Client: The target is a DNA methyltransferase from the Terrabacteria group, possibly just one domain of it.

Target sequence: MDRALAARMLEVVQDIPPGRVATYGDVAARAGSASPRFAGWVLAHLSDETTPWHRVIRADGRLVAALREEQSRRLRTEGVPVDDGRVDLAHYRLRE

Starting nanobody, numbered sequentially along the chain: QVQLQESGGGLVQPGGSLRLSCAASGRSISDYNVSWFRQAPGKEREFVATAMSDGDERFYADSVQGRFTVSRDNAKNTVYLQMNSLKPEDTAVYYCAIPLLKTGSGYLGYWGQGTQVTVSS

Predicted structure:
């Protein structure tokens, strides 16, 4: 396992400000990787209580079904609307 | 939704081999990382191996590196765990999973029911 890349991906996630979201592809790209799937692996295996995993969403703007209720709750608390399990990426996606 | 079914567990002597299978239904596994976990009596469930959905990358826990090989066959919607050079410490219930999020000591995602592996003389 590439632990340095995993650490960079966790740092990218930690740096997403409240009120913004990133896709799994955005996390990968900012960490220097072409693998959104590895970003998903990192969150599934290496996140902790402090990791703002809720700010990471699918490329189509949808929340993952199994996480939808808790992710919606956290995003709404931060001022990110969630409508029918979807976030408006045009307005809330982390800019570069 | 996806359902996962493990098979291939059993009793084996130290130094022996087993091959576990994880058959998925309901969805194709081609878009998912599939992981093996194990849980020995009185211990926390621990990560064993992942077959990544993109590329040929495989990840292993240090305790199994070089002895276990994970593979996937997307056409059969199945993931395999080849376990070689088995030791008594490998005794556990083995689970396949599509993990989505680690939350403290737990994991959210899709899980199989587990298959028992016992390594004993």
């Amino acid at each position: 396992m590439d632990r340095a890349l995993a650490a960079r991906m966790l740092e990218v996630v930690q740096d997403i400000p409240p009120g913004r979201v990133a896709t799994y592809g955005d996390v990968a790209a900012r960490a220097g990787s072409a693998s959104p799937r590895f970003a998903g692996w990192v969150l599934a295996h290496l996140s902790d209580e402090t990791t703002p995993w809720h700010r990471v969403i699918r490329a189509d703007g949808r929340l993952v079904a199994a996480l939808r209720e808790e992710q919606s709750r956290r995003l709404r608390t931060e001022g990110v609307p969630v409508d029918d399990g979807r976030v408006d990426l045009a307005h809330y996606r982390l800019r570069e | 939704q996806v359902q996962l079914q493990e098979s291939g567990g059993g009793l084996v002597q130290p130094g022996g081999s087993l091959r576990l299978s994880c058959a998925a239904s309901g969805r194709s596994i081609s878009d998912y990382n599939v992981s093996w976990f194990r849980q020995a009596p009185g211990k926390e469930r621990e990560f064993v191996a992942t077959a990544m959905s993109d590329g040929d990358e495989r990840f292993y826990a240090d305790s199994v590196q070089g002895r276990f090989t994970v593979s996937r066959d997307n056409a059969k919607n199945t993931v395999y765990l080849q376990m070689n050079s088995l030791k008594p410490e490998d005794t556990a219930v083995y689970y396949c999973a599509i993990p989505l999020l680690k939350t403290g000591s737990g994991y959210l995602g899709y899980w199989g029911q587990g298959t028992q592996v016992t390594v004993s003389s």

Consultant: Every structure and outcome here is computed, with none of it measured.

Client: The first step is S35T in the binder's CDR1, where the serine hydrogen-bonds to target H45. How does it fare?

Consultant: It scores below the starting design and gets no reliable pose. Threonine keeps the hydroxyl, so its extra methyl may be crowding the site.

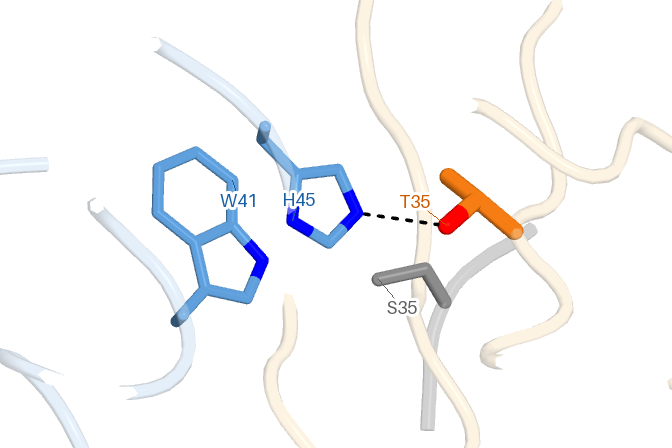
S35T beside target W41 and H45, with the old side chain gray, the new one orange and target residues blue. Each close-up shows one of several predicted models, with close polar atoms joined by dashes; the text counts only contacts that most of the models share.

Client: What about S35Q, S53I and L101H together? Besides that same serine, they replace S53 in CDR2, which grazes target R37, and L101 in CDR3, which rests on target W53 and L67.

Consultant: The trio scores far below the start. With no dependable pose and three simultaneous mutations, the cause can't be singled out.

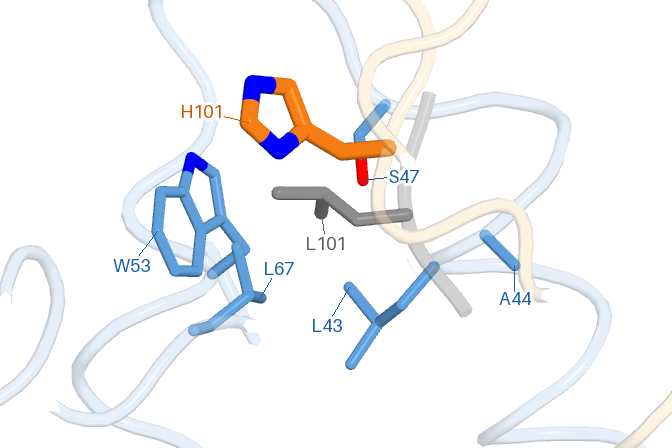
L101H with target L43, A44, S47, W53 and L67.

Client: And D54N? This CDR2 aspartate hydrogen-bonds to the target's S35 and leans on its R37.

Consultant: It scores level with the start, which remains the working design. Asparagine still meets R37 but drops the hydrogen bond, suggesting that neither bond nor charge is essential here.

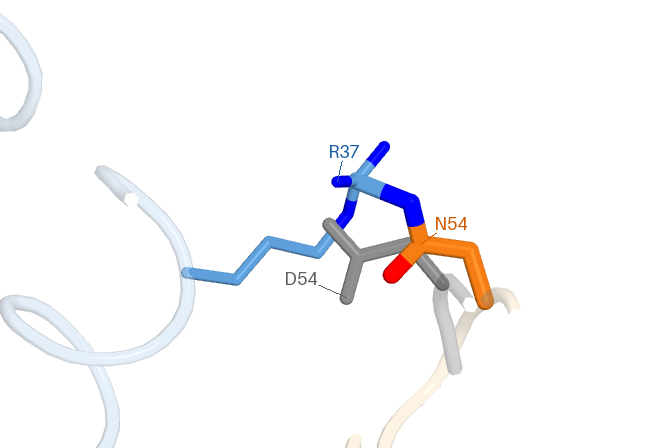
D54N near target R37, with the old binder laid onto the new pose.

Client: Next come T50L and L100K. T50 in CDR2 both presses against and hydrogen-bonds to target W41, while L100 in CDR3 touches target V64.

Consultant: They score far below the working design, without a trustworthy pose. Leucine cannot make threonine's hydrogen bond, and lysine puts charge at a nonpolar contact; either could be responsible.

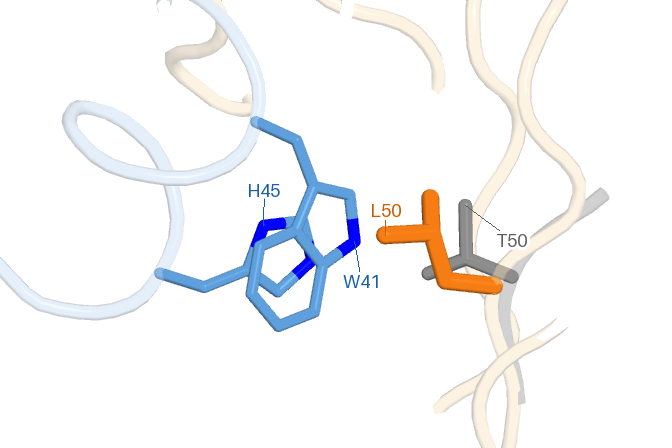
T50L near target W41 and H45, with the variant laid onto the earlier design's pose.

Client: How about P99V, where the CDR3 proline sits against target A44 and H45?

Consultant: That scores above the start and becomes the working design. Valine touches the same helical residues, though binder K102 loses a backbone hydrogen bond to target S47. The contacts don't explain the gain; perhaps the loop settles better without proline's constraint.

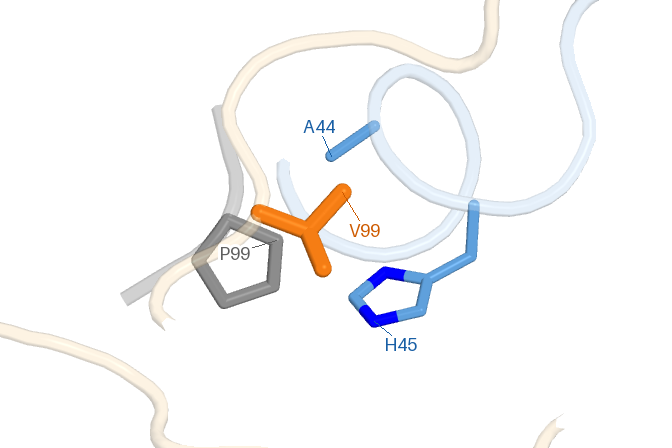
P99V against target A44 and H45.

Client: Then F59V, in CDR2. The phenylalanine lies against target F38 and W41.

Consultant: It scores above the working design and is carried forward. Valine keeps both contacts, binder E57 gains a hydrogen bond to target S35, and binder Y60 pairs backbones with target M1. The smaller hydrophobic side chain probably lets this stretch sit closer.

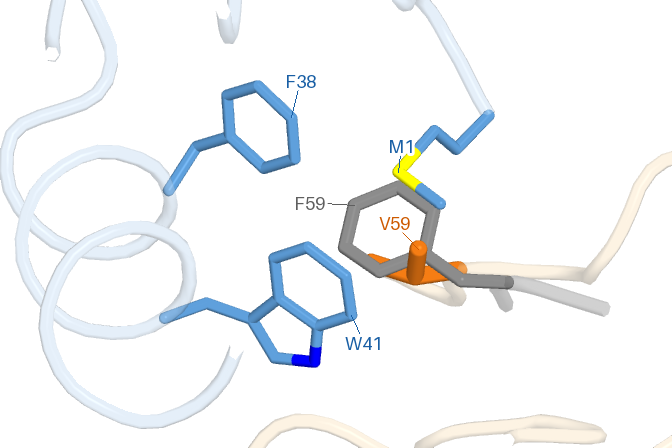
F59V with target M1, F38 and W41.

Client: What of D54E, L101W and G104R? D54 now forms a salt bridge with target R37, L101 contacts target W53, and G104 in CDR3 brushes target E49.

Consultant: The combination scores below the working design. R104 makes a salt bridge with E49 and W101 reaches target L67 as well, but E54 trades its salt bridge for a backbone hydrogen bond to R37. The additions evidently fail to offset a cost that can't be pinned on one mutation.

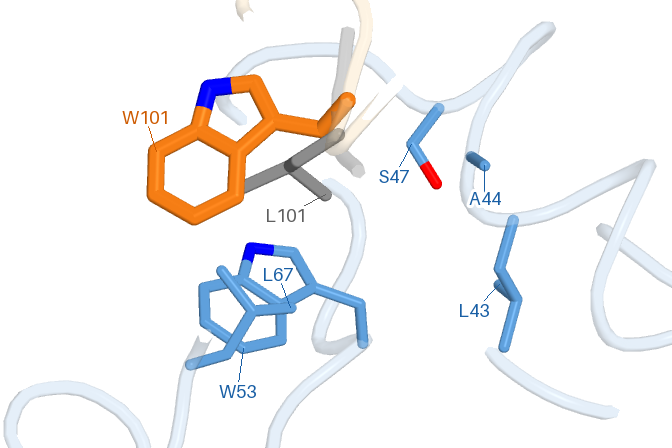
L101W with target L43, A44, S47, W53 and L67.

Client: Suppose we take T50F with L100E. T50 has its hydrogen bond to target W41, and L100 now rests on target A66.

Consultant: The pair scores far below the working design, and no convincing pose emerges. A bulky ring replacing the hydroxyl, a charge on a nonpolar patch, or both might be the trouble.

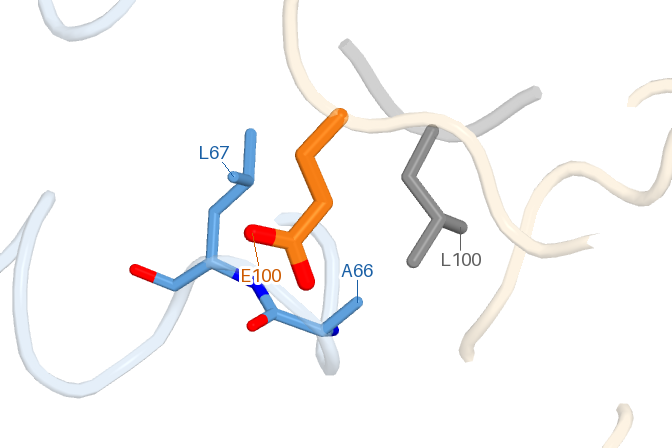
L100E near target A66 and L67.

Client: And E57L, V59T and L101F? On the target, CDR2's E57 hydrogen-bonds to S35, V59 meets F38 and W41, and L101 meets W53.

Consultant: This set scores far below the working design. L57 only skims S35, T59 touches M1 and W41 but leaves F38, and binder Y60 loses its backbone pairing. F101 keeps W53, so I suspect the CDR2 mutations, though neither is isolated.

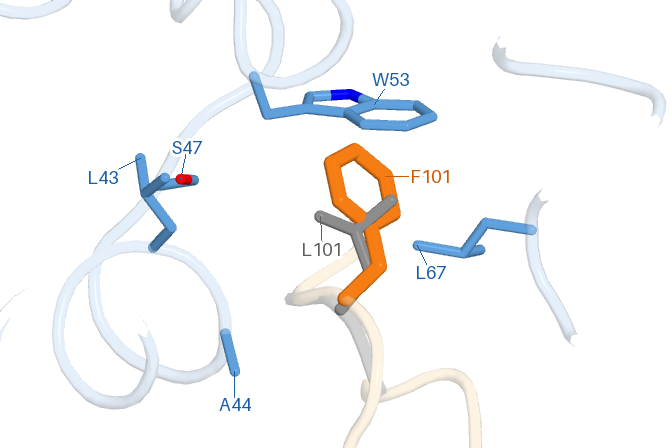
L101F with target L43, A44, S47, W53 and L67.

Client: The next step combines S53Y, V99Q and Y107F. S53 grazes target R37, V99 contacts target A44 and H45, and Y107 in CDR3 also lies on H45.

Consultant: Far below the working design is where it scores. Q99 keeps its contacts and hydrogen-bonds to A44's backbone, and binder D54 adds a backbone hydrogen bond to R37. Neither Y53 nor F107 holds a steady contact. Burying a polar amide or losing the tyrosine's contact may outweigh those bonds.

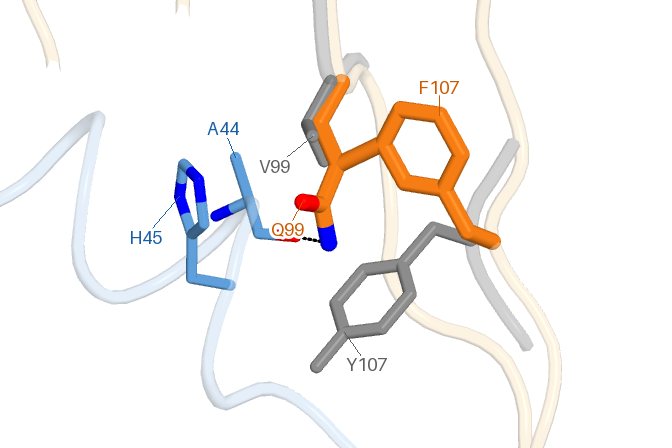
V99Q and Y107F with target A44 and H45.

Client: What does T50Y do alone, replacing the threonine bonded to target W41?

Consultant: It scores far below the working design, with no reliable pose. Tyrosine has a hydroxyl too, but on a much larger frame. All three replacements tried here are bigger than threonine, which suggests there is little room beside W41.

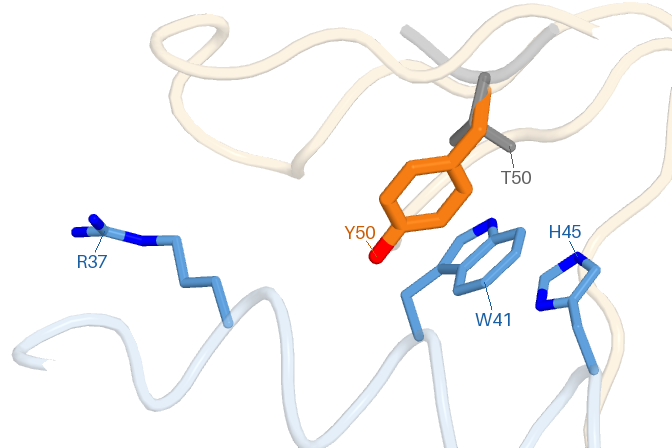
T50Y with target R37, W41 and H45.

Client: And S35G, at the binder serine that hydrogen-bonds to target H45?

Consultant: Glycine scores below the working design and makes no lasting target contact. Since threonine also fell short, serine's particular size and hydroxyl seem to suit the spot.

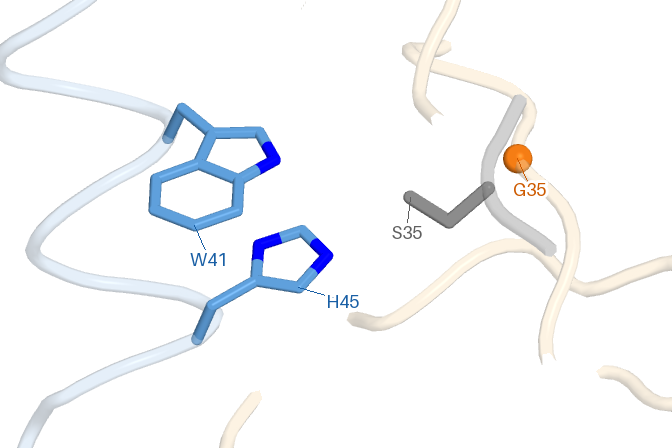
S35G near target W41 and H45.

Client: How do S53Y and V59F fare? The serine skims target R37, and the valine sits on target F38 and W41.

Consultant: Together they score below the working design. Y53 finds no steady partner; F59 keeps both aromatic contacts, but binder E57 loses its bond to target S35. That mirrors the earlier F59V step and hints that the larger ring is at least partly responsible.

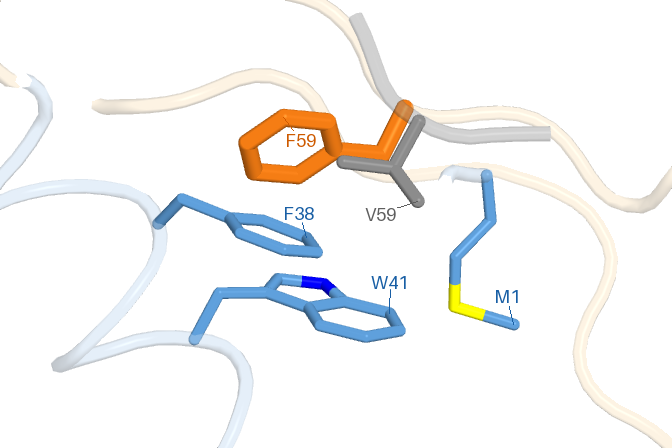
V59F with target M1, F38 and W41.

Client: What if S53Y is paired with S35N? These serines respectively graze target R37 and hydrogen-bond to target H45.

Consultant: That scores below the working design. N35 preserves the bond and binder D54 gains a backbone bond to R37, but Y53 has no stable contact and binder V99 slips off target A44. Keeping the H45 bond is apparently not enough, though either mutation could be the cause.

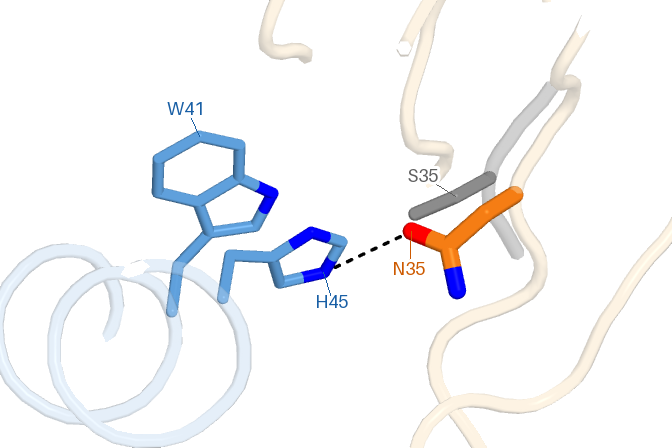
S35N with target W41 and H45.

Client: Now N33D and L100F. N33 in CDR1 has no steady target contact at this point, and L100 touches target A66.

Consultant: These score above the working design, and both are kept. F100 stays on A66, while D33 is no more engaged than N33. Binder framework residue F37 now meets target H45, as binder S35 loses its bond there and V99 leaves target A44. A broader nonpolar side chain may reseat the loop, but the credit can't be divided.

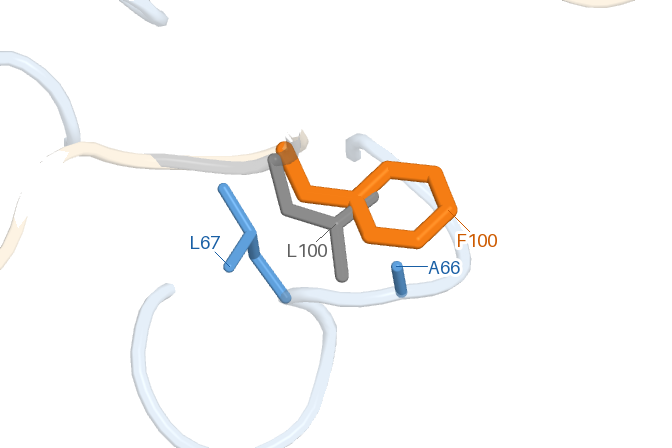
L100F with target A66 and L67.

Client: What about V34I, a CDR1 position with no regular target contact?

Consultant: It scores about even with the working design and isn't adopted. Isoleucine doesn't engage the target either, so a conservative swap here probably matters little.

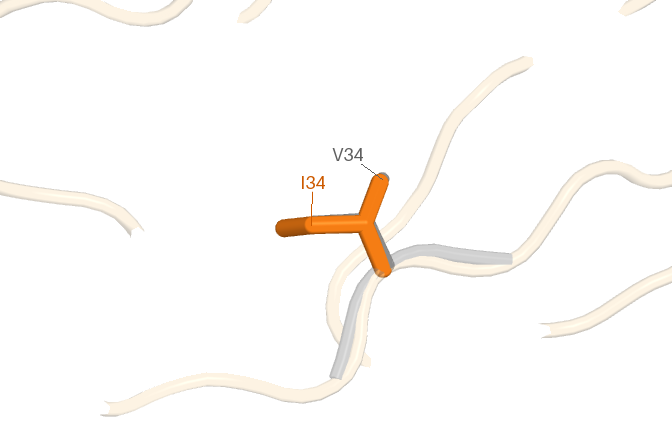
V34I, with no target residue close enough to be drawn.

Client: And V59D? The valine currently touches target M1, F38 and W41.

Consultant: Aspartate scores far below the working design. It touches M1 and hydrogen-bonds to its backbone, but abandons both aromatics, and binder Y60 and D62 lose their bonds to M1. Contacts also shift around target A44, H45 and L67. The aromatic patch likely disfavors a buried charge.

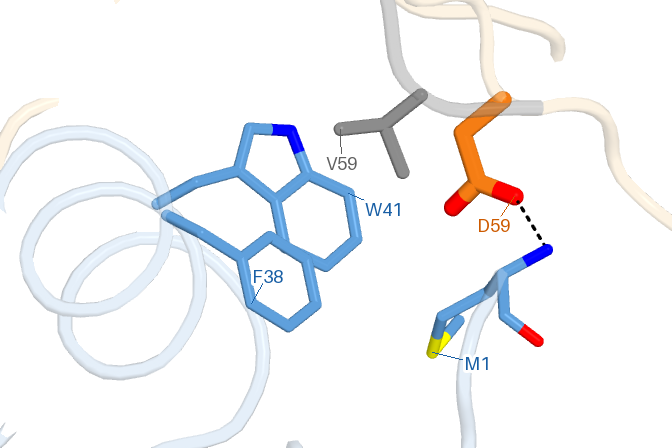
V59D with target M1, F38 and W41.

Client: Then M52L, S53R and L108V. M52 in CDR2 lies against target R37, F38 and W41, S53 has no steady contact now, and L108 in CDR3 brushes target L67.

Consultant: The three score above the working design and are carried forward. L52 keeps R37 and W41, and R53 lies against R37 despite their like charges. V108 and binder F100 both settle onto L67. Better packing there may help, but no mutation is tested alone.

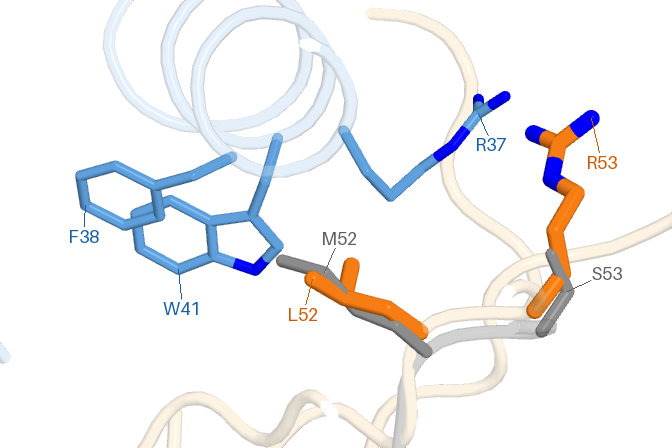
M52L and S53R with target R37, F38 and W41.

Client: Which design comes out best overall?

Consultant: That last one, which scores far above the start with a confidently predicted interface. It carries N33D, M52L, S53R, F59V, P99V, L100F and L108V.

Final sequence: QVQLQESGGGLVQPGGSLRLSCAASGRSISDYDVSWFRQAPGKEREFVATALRDGDERVYADSVQGRFTVSRDNAKNTVYLQMNSLKPEDTAVYYCAIVFLKTGSGYVGYWGQGTQVTVSS

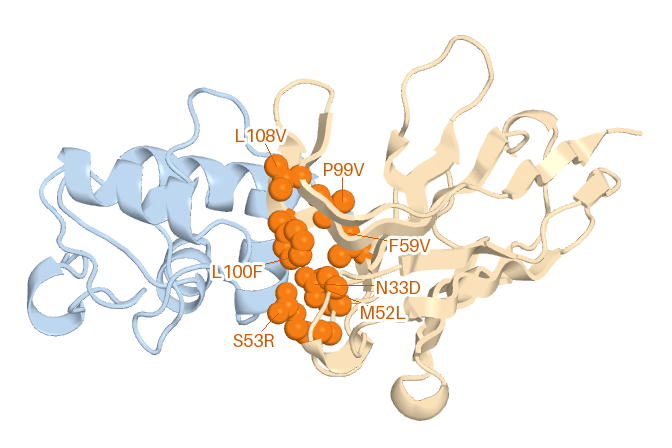
The whole final complex, target pale blue and binder pale orange, with side chains that differ from the start as orange spheres.

Client: So what does this target want from a binder?

Consultant: The predictions favor nonpolar cover for the target's helical F38, W41 and H45. Binder F47 and L52 lie on W41, with a small threonine at 50 supplying a hydrogen bond and a compact valine at 59 also reaching F38. Binder F37, F47 and K102 surround H45, and K102 pairs backbones with target A44. Serine is preferred at binder 35, and valine over proline at 99.

A second patch, target W53, A66 and L67, takes hydrophobic side chains: binder F100, L101 and V108. Polar contacts complete the interface, with binder D54 meeting target R37, E57 meeting target S35, Y60 and D62 bonding to target M1, and D62 also bridging to target R3.

The predictions argue against bulk at binder 50 and a ring or negative charge at 59. Charge at 100 is suspect too, although seen only in combinations. An extra hydrogen bond or salt bridge is no guarantee of better predicted binding.